Mutational analysis of a minibinder designed against fungal Pirin

The target is Pirin from fungi, with the sequence: MFSRIAQSFKKETAPPTSKIHRSTRNMSSKPSTTTMFRGLPVIPDETYTTNTPRKISKSFLAAEVEEGVGMRVRRGIGLARLPHLSPFIMLDHFNSTFGNDMDASAPDHPHRGQETISYIISGGVDHEDFAGNRGTLEAGDLQFMTAGRGIMHSEIPIHNGNGEPNVGMQLWVDLPKELKYCEPRYRDLKAKEIPEAVEDGGSGLAFGVESKKELSYTPVWYLHFTVQPGGSLHQSLPQTWNAFAYVLEGAIQVSNGSDAEAPSRSIGQFHMAVFEQEGDSVSISVSADAKEAANFILVAGLPLDQPIVQYGPFVVTSREEVQQAVRDFRRGENGFERAVGWVSENSKSRRNSVVV

The starting design is an 86-residue minibinder: MTYEEWEELFEGDFDEVQEKRLKLIKELIKEIADELKELGIEVDVDPELNGDGLIIIDVSSSNKDEDAVDEFWDKLDKNPIIKRFF

A model of the two together, with the target as the first chain:
Amino acid sequence: MFSRIAQSFKKETAPPTSKIHRSTRNMSSKPSTTTMFRGLPVIPDETYTTNTPRKISKSFLAAEVEEGVGMRVRRGIGLARLPHLSPFIMLDHFNSTFGNDMDASAPDHPHRGQETISYIISGGVDHEDFAGNRGTLEAGDLQFMTAGRGIMHSEIPIHNGNGEPNVGMQLWVDLPKELKYCEPRYRDLKAKEIPEAVEDGGSGLAFGVESKKELSYTPVWYLHFTVQPGGSLHQSLPQTWNAFAYVLEGAIQVSNGSDAEAPSRSIGQFHMAVFEQEGDSVSISVSADAKEAANFILVAGLPLDQPIVQYGPFVVTSREEVQQAVRDFRRGENGFERAVGWVSENSKSRRNSVVV
Amino acid sequence: MTYEEWEELFEGDFDEVQEKRLKLIKELIKEIADELKELGIEVDVDPELNGDGLIIIDVSSSNKDEDAVDEFWDKLDKNPIIKRFF
């Protein structure tokens, strides 16, 4: 898996990791909208190629919105222009330079039915949940959280005092219907555990999340690139997976399909580029005349053949399940027992330290 | 937010809440379309609920002006009310 992350960059890959391969040849089929084995999506066995670069289906500037308490974010997925991109439910880019308050945070909030991937680029985040699990994510860290049947938690940026901005990404990933009521869990990867590839002509910090039960139930590739002026890459993607890029700094030129005479698309800072599912790869370059490197993420995931019915923080498949989630939350049942009256210690500390 | 504040946000029947949201979105869309029209930018917007109670917004330009469609999306996505519906 990791050896294919930066195919246009030559790099010794991370040490071998376990590879989950669930061929459709092995097990009984279930009648469902997605091929499943023991309630998990089956990941096809395939060879990754770069022969037919994908077209861009849409691109747009991620709009600034306010979330949590005084937190301004840029949202790429989860607004009217792109409500969902299965399996992705929401993508937020937080950056303390967006005019956030000093106390900007995502305090005490519930989830059901999704997973989240939090990626800290600069600064850090303190997190706490209603079971008393606590921790700190630092620059370069990834956190995988499965909300499953229910969680209530807080995420509070750290001020480290050195003037560095707090920058990170939060991605919501849908769970297969059969797993929406599983037990919550966390899995953290520290920056040093994440594979990196560095090549001439482009500094590629690329990391991929292998589609393992240990990290996320829904298969996702999460890649972060830095490409120097005049650099290029050709990145394979699993066939049929939905994919997008989001530009953090600089601008990229994206090949718009296989037609060599079609003009490339320029995608600038804070823009989303959503790819068509047709094709096996994306082709990206940075102009030799660029004044700075381009810094962007490329994310791909296995689409789930199921309805998405979202009601605030609850991501389910039917209106009946929304009603159940609301009842369960309000009654403190079926995964929300610890939510009733819960106030995080992190939120208590902030309330006690608020300037009068 | 506290547990109690979250509990209050979930009060009410899902279908009724979504119908109220659709009404608010229609009003917002009319305001945005009127603002754009004063700038000489015309769009056709048709919001509706689908069979699962999800709000679908379909945007087009009568003169096939893709910049007009993009301008509409930019205004809609920046509106504070819309963030609570998606």

Every structure and outcome described here comes from prediction, and nothing was measured experimentally.

The first round combines Y3->E and F10->L, and scores far below the starting design. Originally, binder Y3 rests against target M152, F329 and A339 to G341, while F10 lies among target Y311, P313, F314, V326 and F329. The variant cannot be placed reliably. Removing both aromatic rings may weaken this largely nonpolar contact, but their effects cannot be separated.

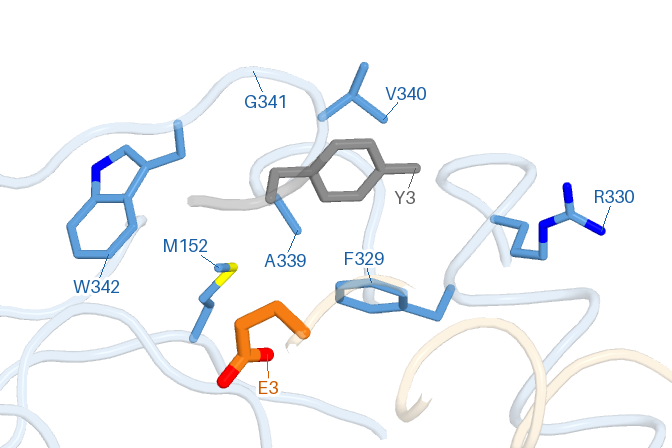
Y3->E overlaid on the earlier pose near target M152, F329 and R330, with the old side chain gray, the new one orange and target residues blue. Here and below, any dashes link polar atoms that lie close in one sampled model; some don't hold up in repeat predictions, and the text doesn't count them.

With G53->M and F86->N, the second round outperforms the start in silico and becomes the working design. Binder G53 has no stable contact, whereas methionine reaches target H84, I308 and Q310, plausibly burying more surface. Binder residue 86 moves from target L79 and A80 to E67. The pose also shifts, so the gain belongs to the pair.

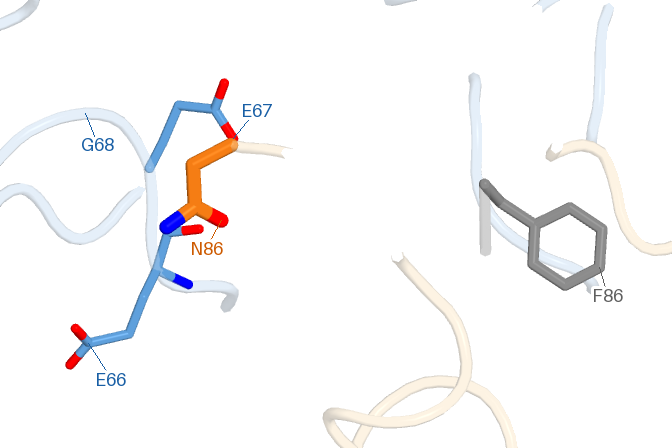
F86->N near target E66, E67 and G68, with the old binder overlaid on the new pose.

Next, W73->Y alone is superior by the score and is retained. Both rings lie against target A80 and R81, and binder I82 gains a contact with target L79. The smaller ring may let this end of the binder settle more closely against the target loop.

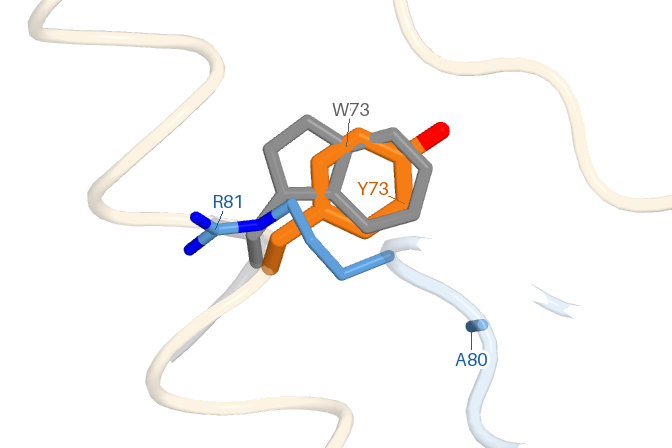
W73->Y beside target A80 and R81.

Round four introduces Y3->V, D70->K and D77->Y, which together are expected to reduce affinity sharply. No dependable pose emerges. In the working design, binder Y3 no longer has a stable contact, but D70 forms a salt bridge with target R81, and D77 hydrogen-bonds to the backbone of target A80 and R81. Lysine reverses the first charge and tyrosine removes the second, a likely mismatch with the arginine.

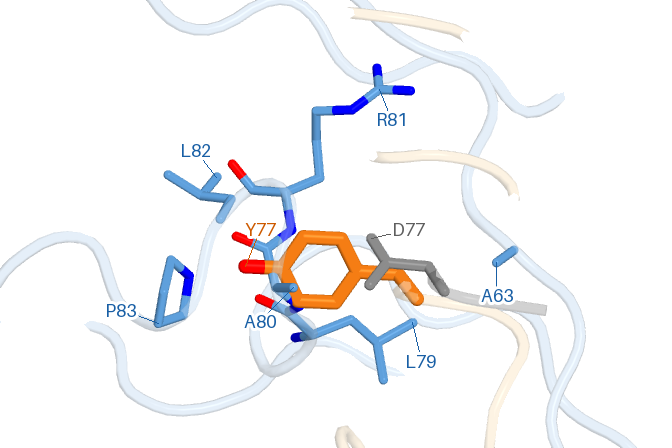
D77->Y overlaid on the earlier pose near target L79, A80 and R81.

The pair Y3->Q and D70->Y is far inferior by the score. Binder Q3 only grazes target G68, and Y70 offers a glancing contact with target R81 in place of the salt bridge. Losing that charge pair is a plausible cause, although this round, like the previous one, also replaces Y3.

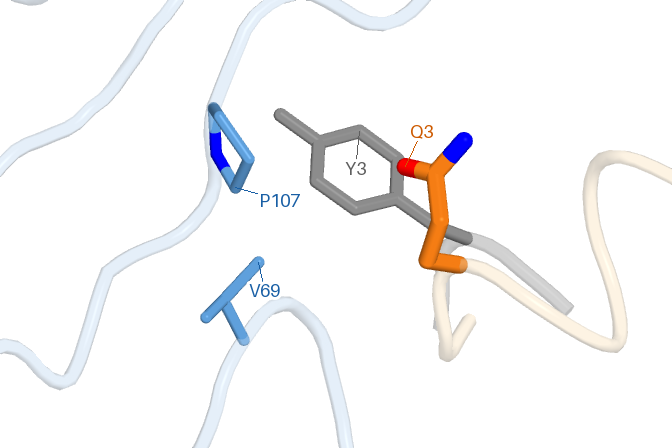
Y3->Q near target V69 and P107.

In round six, F10->N with Q18->L scores below the working design. Binder F10 lies against target V326, F329 and R330, whereas N10 keeps only a backbone hydrogen bond, to target Y311, in a shifted pose. Binder residue 18 hardly engages the target in either form, so the loss of nonpolar contact at position 10 is the likelier explanation.

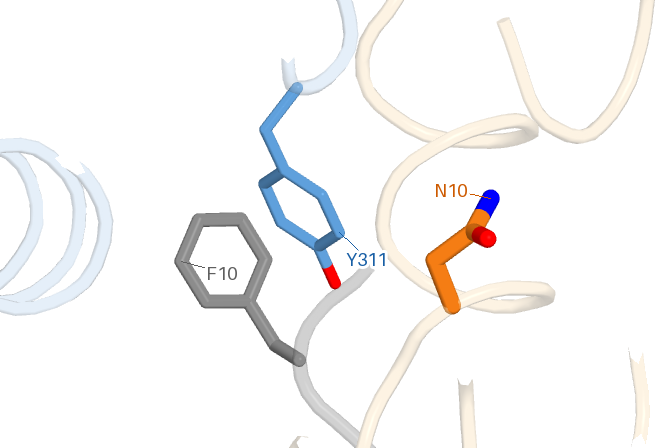
F10->N near target Y311, with the old binder overlaid on the new pose.

A variant carrying F10->Y and M53->Q underperforms in silico. The pose shifts, and binder Y10 leaves the target helix around F329 for Y311. Binder residue 53 exchanges target R319, its partner by this stage, for P83 and a hydrogen bond to Q310. Both mutations add polarity, which may suit these surfaces poorly.

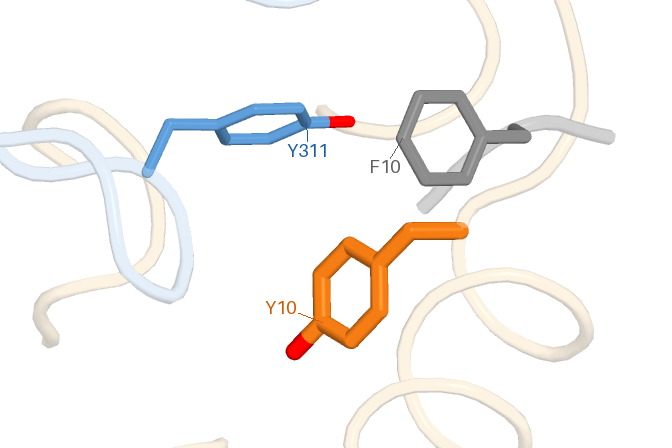
F10->Y near target Y311, with the old binder overlaid on the new pose.

Round eight applies L9->M, F14->L and K83->E, and is inferior by the score. Binder L14 keeps the phenylalanine's partners, target Y311, R319 and V322, but M9 loses its hold on Y311. Binder E83 gives up the lysine's contacts with target V65 and E66 and its salt bridge with E67. Repulsion from these glutamates may contribute.

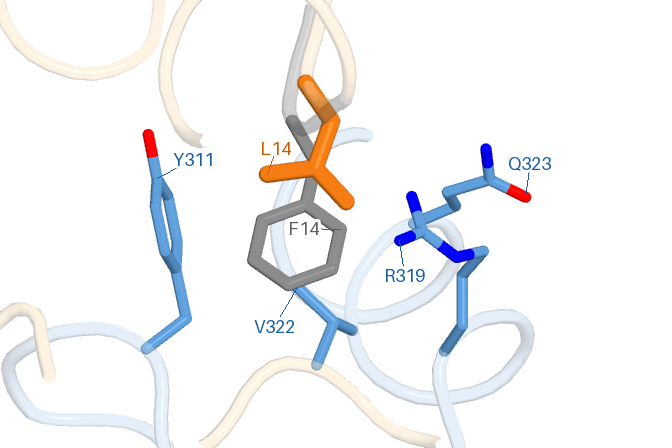
F14->L among target Y311, R319 and V322.

Changing both termini, through M1->Y and N86->T, is expected to reduce affinity greatly. Binder M1 touches target P313 and makes a backbone hydrogen bond to E67, while N86 only skims the surface. The variant has no reliable pose, and these modest contacts do not explain so large a decline.

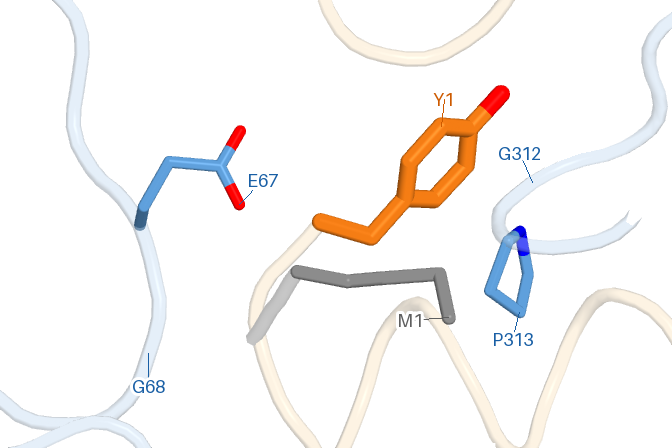
M1->Y near target E67, G68 and P313.

In round ten, E11->Y and K83->S score above the working design, and both are carried forward. Binder E11 scarcely meets target R330, whereas tyrosine lies against F329 and R330, a natural setting for an aromatic ring. Binder S83 retains target V65 and makes a backbone hydrogen bond to R75 as the pose shifts. The lysine's salt bridge with E67 therefore appears dispensable.

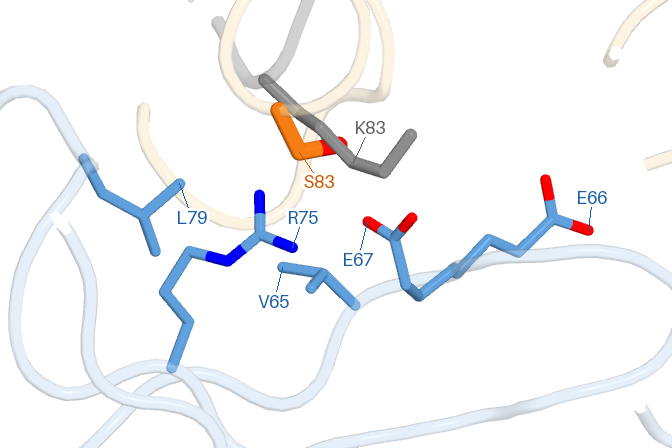
K83->S near target V65, E66, E67 and R75.

The combination of W6->L, L54->Q and K78->A is expected to enhance affinity and becomes the working design. Binder L6 surrenders the tryptophan's broad contact with target G68, V69 and the loop around P107, only brushing D108 and P110. In the shifted pose, binder L9 moves onto target P110. Binder Q54 keeps target V309 and adds a hydrogen bond to the Q310 backbone, which leucine's side chain cannot make. Binder residue 78 has no stable contact in either form. The new bond or the reseated helix could explain the gain.

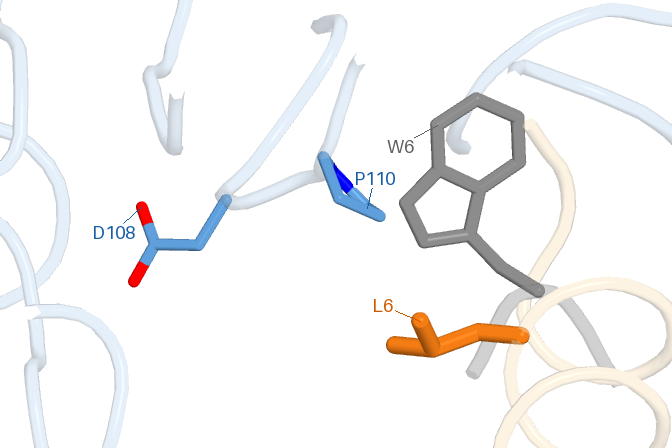
W6->L near target D108 and P110, with the old binder overlaid on the new pose.

Round twelve, with Q18->R and L76->F, underperforms in silico. Binder F76 contacts target A80 just as leucine does, with no new partner. Binder R18 brings a positive charge close to target R319, suggesting repulsion as the cause.

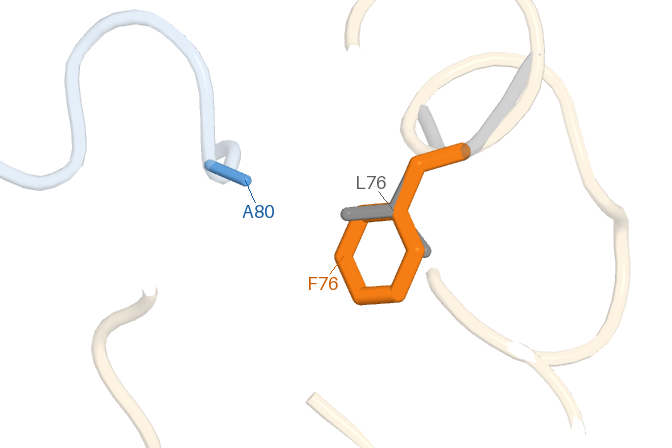
L76->F beside target A80.

F14->P and K37->A together score about level with the working design, which is kept. Binder P14 retains target Y311 and V322 and trades R319 for Q323 and V326, while residue 37 has no stable contact either way. A compact nonpolar ring appears sufficient at position 14.

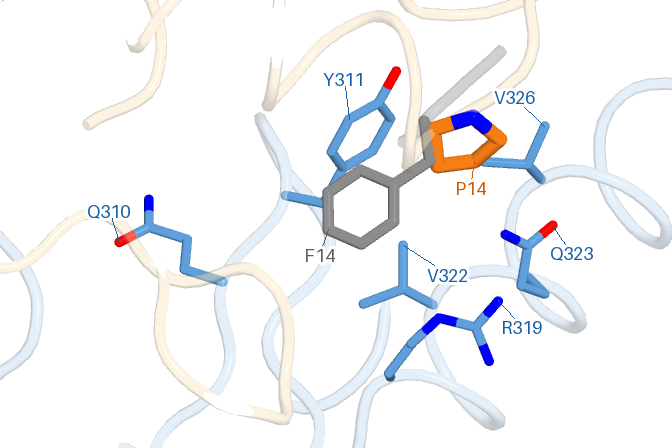
F14->P among target Y311, V322, Q323 and V326.

The combination of L9->M, F10->L and F14->P leaves predicted affinity essentially unchanged and is not adopted. Binder M9 contacts target Y311 and G312, while L10 takes over P110 and F314 from L9 and keeps F329. Binder P14 sits as in the previous round. The neighbours seem to compensate for each other, so leucine at position 10, part of the first round's decline, is tolerated in this context.

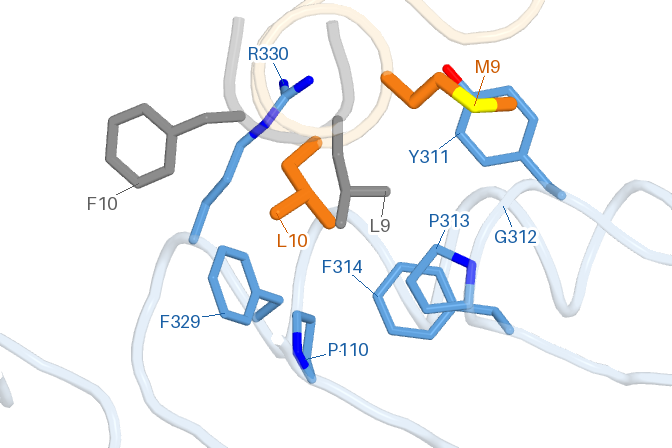
L9->M and F10->L near target P110, Y311, F314 and F329.

The best design overall comes from round eleven and scores far above the start, with a confidently predicted interface. It carries W6->L, E11->Y, G53->M, L54->Q, W73->Y, K78->A, K83->S and F86->N.

Its sequence is: MTYEELEELFYGDFDEVQEKRLKLIKELIKEIADELKELGIEVDVDPELNGDMQIIIDVSSSNKDEDAVDEFYDKLDANPIISRFN

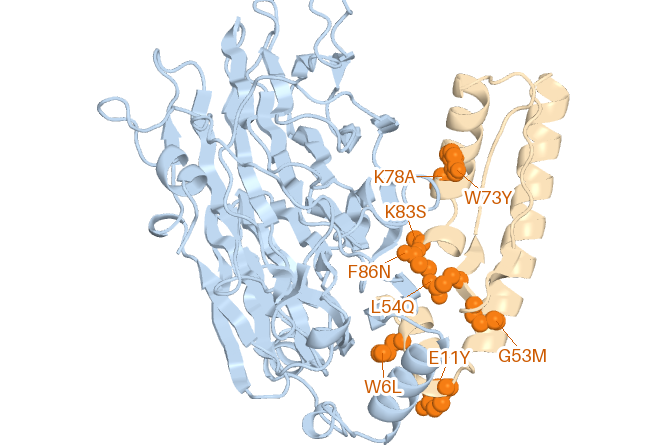
The final complex, with the target pale blue, the binder pale orange and side chains that differ from the start as orange spheres.

Against this target, the predictions favor nonpolar side chains at binder positions 9, 10 and 14, covering the surface formed by target P110, Y311, P313, F314, V322 and F329. Their exact shape appears flexible. They also favor acidic residues facing the target's arginines, with binder D15 at R319 and D70 and D74 at R81, supported by D77 bonding to the adjacent target backbone. Tyrosine is preferred to tryptophan at binder position 73, the only mutation tested alone. Binder M53 against target R319 and Q54 at the Q310 backbone complete the main interface.

The predictions disfavor more polar residues at binder position 10, loss of the acid at 70, a positive charge near target R319 and a negative one near target E66 and E67. Replacing binder M1 or Y3 also accompanies large declines, for less evident reasons. Each of these cautions is inferred from mutations made in combination.